# Redesigning a minibinder against COG2929

The target was the bacterial protein COG2929, or possibly one domain of it: MKITWSEEKNIELESLRGLNFEMVLAAIDDGKILADEQHPNLKDYGHQRILILNIDGYAVTVPYVINNNEIFLKTMFKDRKIQRRYYGK

The starting binder had 71 residues: QEEEEEEELEALLELARRDPRRFRRAFERFMRRRRRRPSRARSSRRTRALILFLLRLYPENGGSYRPAFAQ

A model of the two together, with the target as the first chain:
């Protein structure tokens, strides 16, 4: 089983959001997992899960899927509602 | 040290099948210890994958992992 991502997406995330998937690996290593949830739209996204991480004091949301012994990270972003939920801001 | 941690995670995987409530408590203790440790060396690919796999076995409504200690 391995954790994978699109390198094109990774470059995009770094350029546009200052985020990269390597931060996900670091958060797992440091036990900075706030939540792991089933995607709320089971009809269209039933195989998709949502990882929520503490990265530098911010709640970062990481949609991912699992296929054939592979964990594929789709994207990552900060969400104001989730940030407020965990850190009151 | 990494080998011992992987063995603990594999034991948690077995526990999740037998006794989901004990699994939940034991996995939360594991994650709490991991979070409280000082800066760590990088974990192996296997350790990271085991942690993510165990998250989906967490026995909450809808299969959600939301530990109280992380709130």

All structures, and every verdict on whether a swap helped binding, were computed rather than measured.

1. R48L replaced an arginine in the binder's third helix that lay against target L25 and I28 and formed a salt bridge with D29. Predicted engagement of the target improved, making this design the current lead. Leucine touched the same three residues, while binder R34 and R42 gained salt bridges to target D29, and R42 to D30 as well. Leucine probably suited the nonpolar patch and freed D29 for the other arginines.

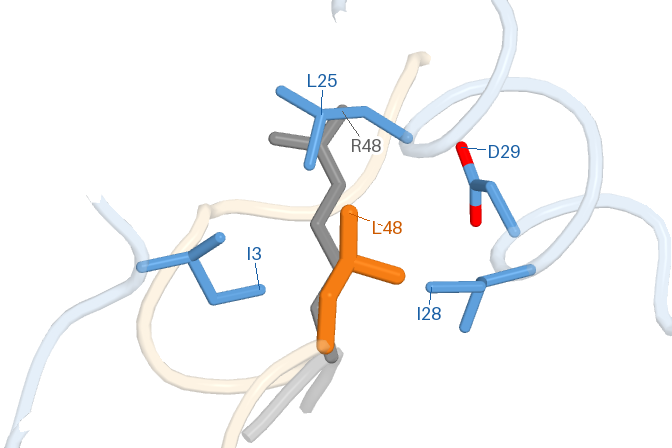
R48L beside target L25, I28 and D29, with the old side chain gray, the new one orange and target residues blue. Dashes in these pictures mark polar contacts in a single prediction; the text goes by what most predictions agree on, which may be fewer bonds.

2. E5D shortened a first-helix glutamate that had no lasting contact with the target. The swap strengthened predicted binding and was kept. Aspartate made no steady contact either, so the interface offered no explanation.

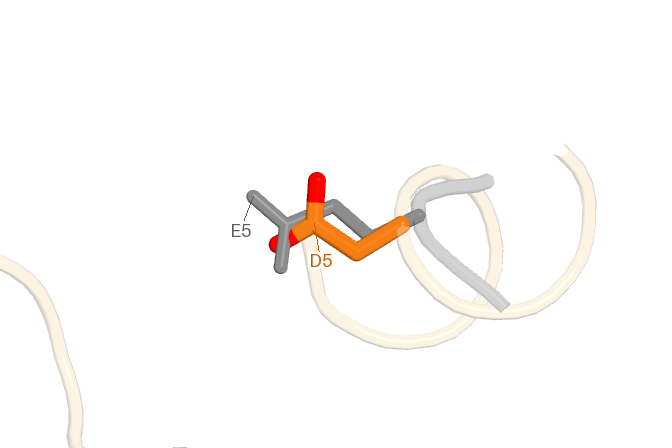
E5D, with no target residue near enough to draw.

3. L55V altered a third-helix leucine resting on target I33 and D36. Modelled binding strength stayed about the same, and the current lead was unchanged. Valine kept D36 but lost I33, so a smaller aliphatic side chain seemed tolerable here.

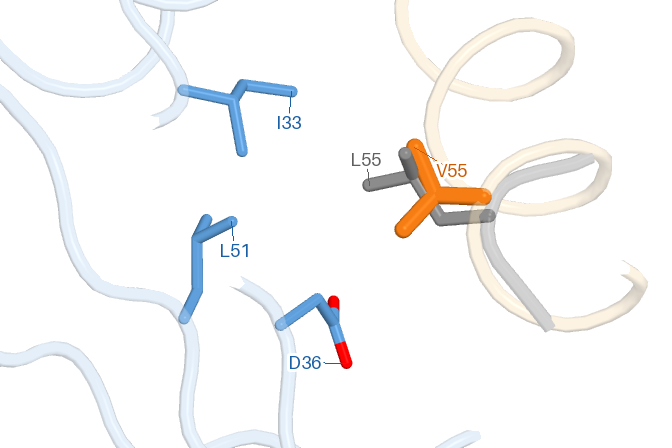
L55V with target I33, D36 and L51.

4. L48R put arginine back where leucine touched target L25, I28 and D29. Versus the current lead, this design was predicted to bind worse. R48 regained its salt bridge to D29, but binder R34 and R42 lost theirs. This mirrored the first design and suggested that one salt bridge had displaced a more useful network.

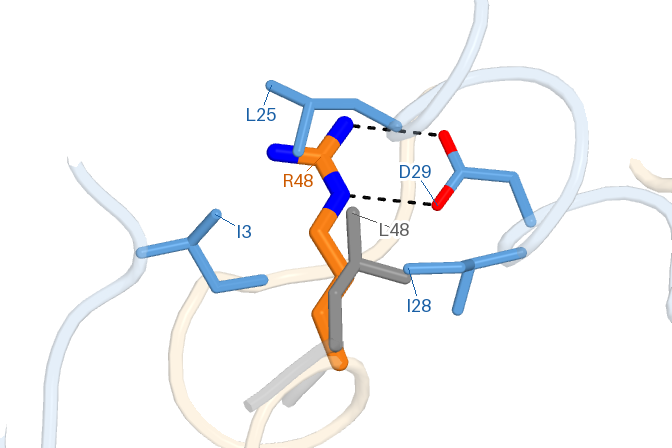
L48R with target L25, I28 and D29.

5. S43K replaced a loop serine that hydrogen-bonded to target D29 through both backbone and side chain. Predicted affinity went down sharply. Lysine merely leaned on D29, and binder R42 lost its salt bridge there. The site apparently needed precise hydrogen bonding more than another positive charge.

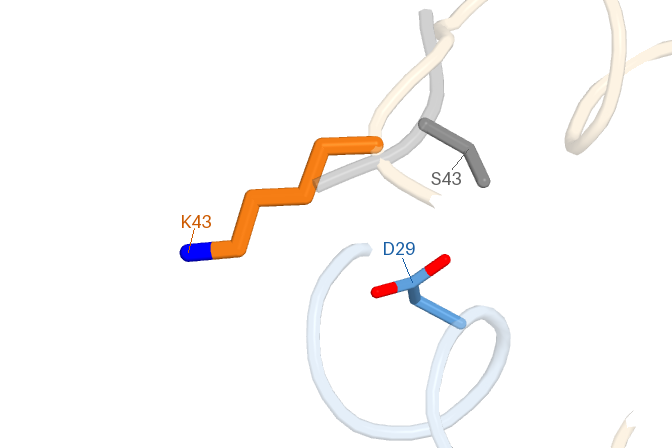
S43K beside target D29.

6. R42A and S43A together trimmed the arginine paired with target D29 and D30 and the serine bonded to D29. Binding was computed to be weaker than in the current lead. Binder A42 only grazed D29, while A43 retained just the backbone hydrogen bond. Losing polar partners for the acidic pair probably mattered, though the cost could not be divided between the swaps.

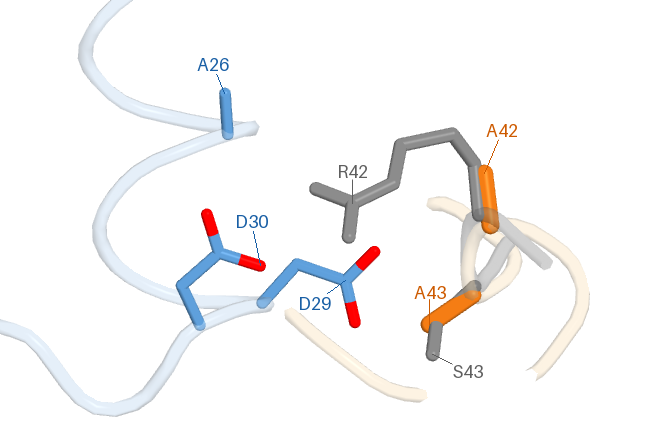
R42A and S43A with target A26, D29 and D30.

7. R66I changed an arginine in the binder's C-terminal tail that formed a salt bridge with target E37. Predicted engagement was reduced. Isoleucine settled against target Y86 instead, and neighbouring binder Y65 came off target I33. The new nonpolar contact seemed a poor exchange for the charge pair.

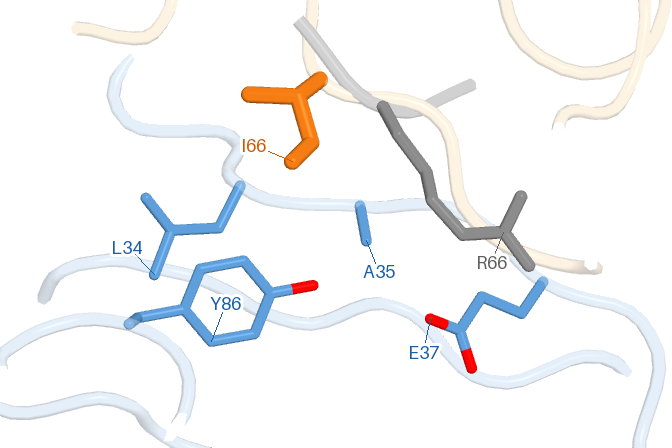
R66I with target L34, A35, E37 and Y86.

8. L55H put histidine in place of the leucine lying on target I33 and D36. It greatly weakened modelled binding. Histidine kept only I33, the binder shifted on the target, and binder M31 and R35 left target G31. Since valine had been tolerated, the likely problem was fitting a polar ring into a site suited to aliphatic side chains.

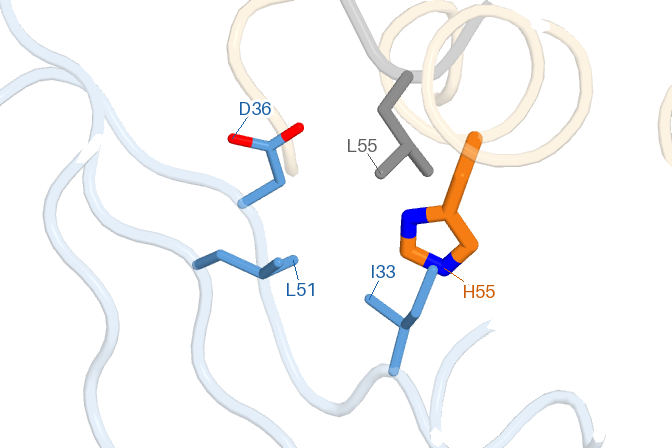
L55H with target I33, D36 and L51.

9. A70L enlarged a tail alanine that just brushed target I33 and L34. Predicted binding persisted at about the same strength, and the current lead kept alanine. Leucine made fuller contact with L34, but extra packing so near the chain's end apparently added little.

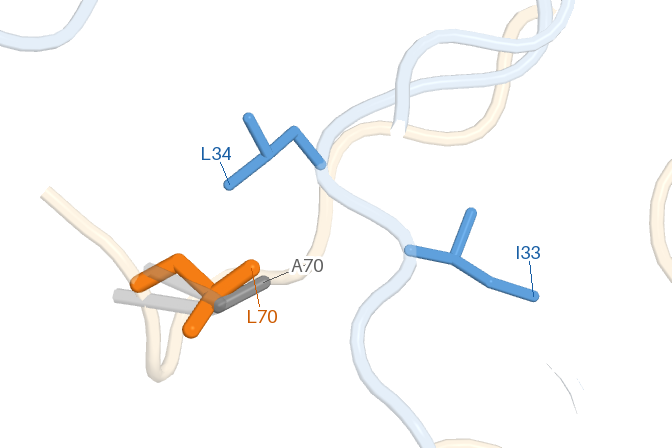
A70L beside target I33 and L34.

10. L48Y and S64H changed the leucine on target L25, I28 and D29 and a tail serine touching target E37. The design was expected to bind far worse than the current lead. Tyrosine kept those neighbours and added a hydrogen bond to D29, while histidine left E37 and scarcely reached target L34. The binder shifted, losing second-helix contacts with target D29 and G31. Added bulk may have unseated it, but neither swap was tested alone.

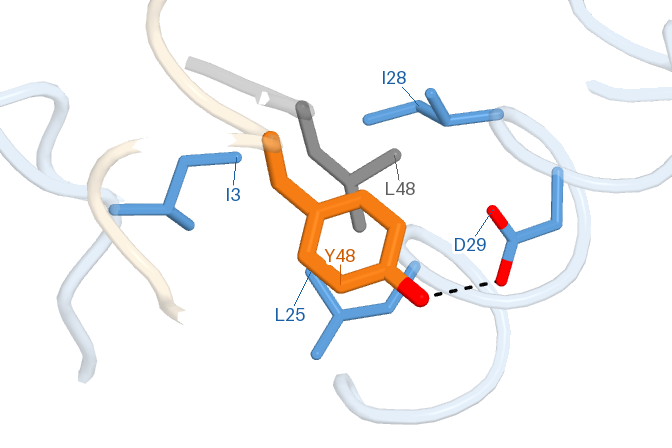
L48Y with target L25, I28 and D29.

11. E10L and F53E replaced a first-helix glutamate with no stable target contact and a third-helix phenylalanine lying against target M1. Predicted affinity went up, and both swaps entered the current lead. Binder L10 stayed off the interface, E53 only skimmed target M1, and binder L50 lost its contact with that methionine. These contacts did not explain the gain, and neither swap could be credited separately.

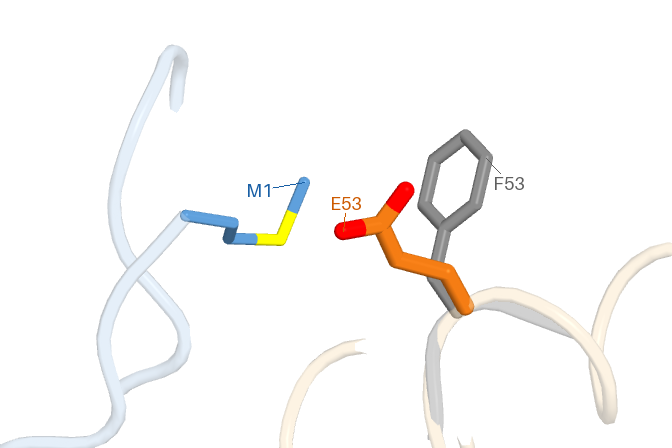
F53E beside target M1.

12. R36A removed a second-helix arginine that had no persistent partner on the target. Against the current lead, predicted binding was weaker. Alanine had no partner either, leaving the cause unclear, although an effect on the binder's own structure or overall charge was possible.

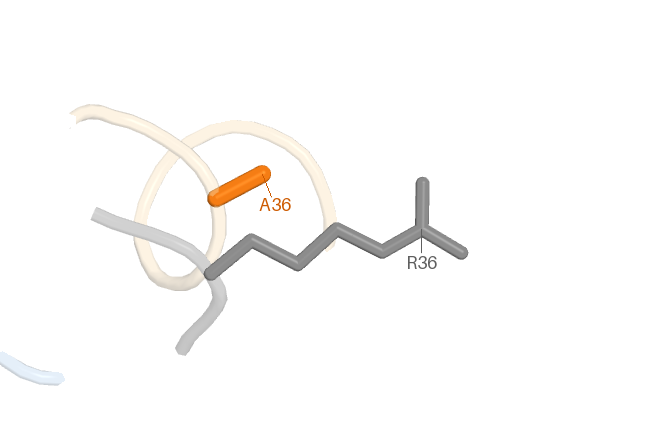
R36A, with no target residue close enough to show.

13. P38Y and P67T replaced two loop prolines, the first grazing target D30 and the second resting on target L34. Modelled engagement was greatly reduced. Neither new residue held a steady contact, and binder M31 and R35 came away from target G31. Proline restricts the backbone, so either or both may have kept the loops in a useful shape.

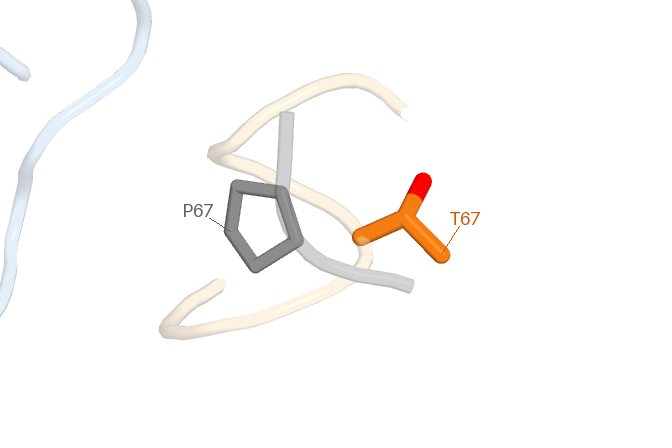
P67T, with the old binder overlaid on the new pose and no target residue near enough to draw.

14. R66I was made in the current lead, now carrying L10 and E53, where the arginine still paired with target E37. The swap weakened predicted binding. Isoleucine again found target Y86, while binder G63 lost its backbone hydrogen bond to target R49 and binder S64 left E37. Both designs with this swap suggested that the salt bridge helped anchor the tail.

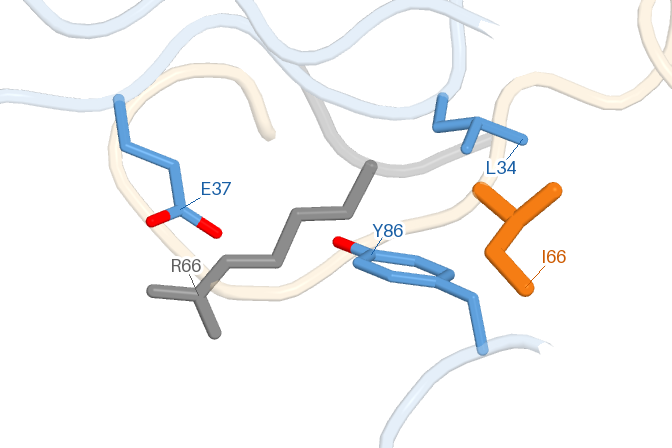
R66I with target L34, E37 and Y86.

15. E53V changed the third-helix glutamate that lightly touched target M1. For this variant, computed binding strength fell. Valine sat more firmly on M1, but binder A49 moved from target I3 to K2, and binder R56 approached the like-charged target R49. A nonpolar contact with M1, which phenylalanine had also made, seemed of little value. Glutamate may instead have offset nearby positive charge.

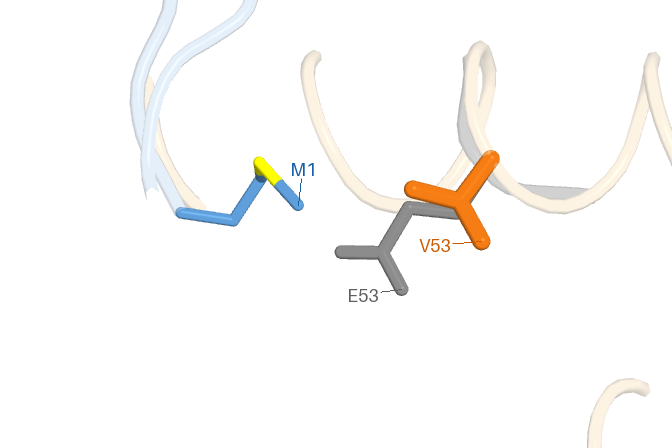
E53V beside target M1.

16. F69Y added a hydroxyl to a tail phenylalanine lying against target L34. The design was predicted to bind better and became the current lead. Tyrosine traded that packing for a hydrogen bond to the backbone of target I33, which probably fixed the tail more precisely.

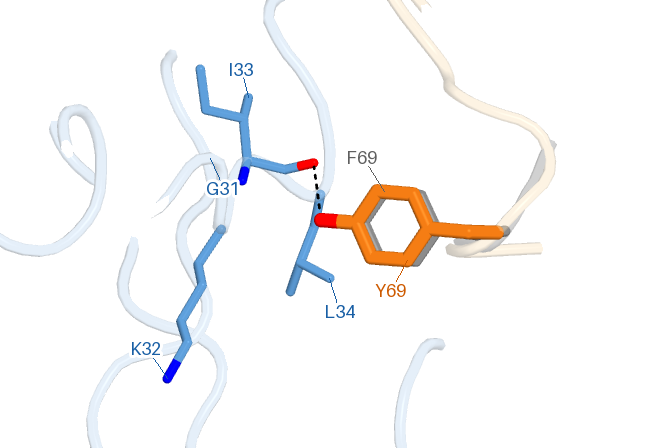
F69Y with target G31, K32, I33 and L34.

The best design combined E5D, E10L, R48L, F53E and F69Y, and was predicted to bind far better than the start, with a confidently modelled interface: QEEEDEEELLALLELARRDPRRFRRAFERFMRRRRRRPSRARSSRRTLALILELLRLYPENGGSYRPAYAQ

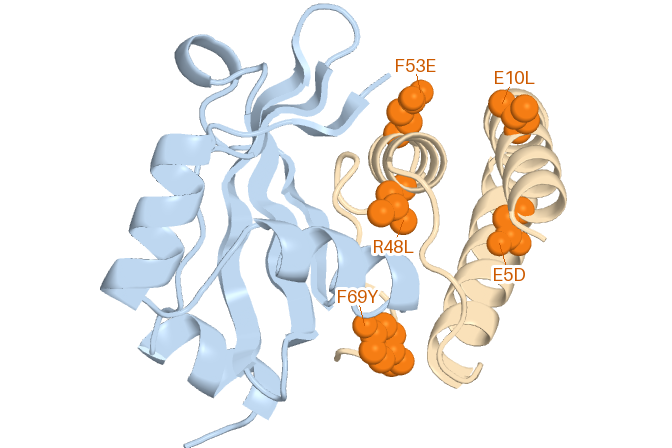
The whole final complex, with the target pale blue, the binder pale orange and side chains that differ from the start as orange spheres.

The predictions favored a nonpolar face on the binder's third helix, with L48, I51 and L52 together covering target I3, L25, I28, L51 and I71. Leucine did better than arginine at binder position 48, and position 55, near target I33 and D36, accepted leucine or valine but not histidine. Beside this patch, target D29 and D30 were best served by binder arginines at 34 and 42 and a small hydrogen-bonding serine at 43.

Along the tail, the favored design had backbone hydrogen bonds from binder G63 and Y65 to target R49 and D36, an arginine at 66 for target E37, and a tyrosine at 69 for the backbone of target I33. Glutamate was preferred to valine at binder position 53. The models argued against removing binder R36, replacing prolines 38 and 67 together, enlarging positions 48 and 64 together, or giving up a charged residue merely to gain packing on target M1 or Y86.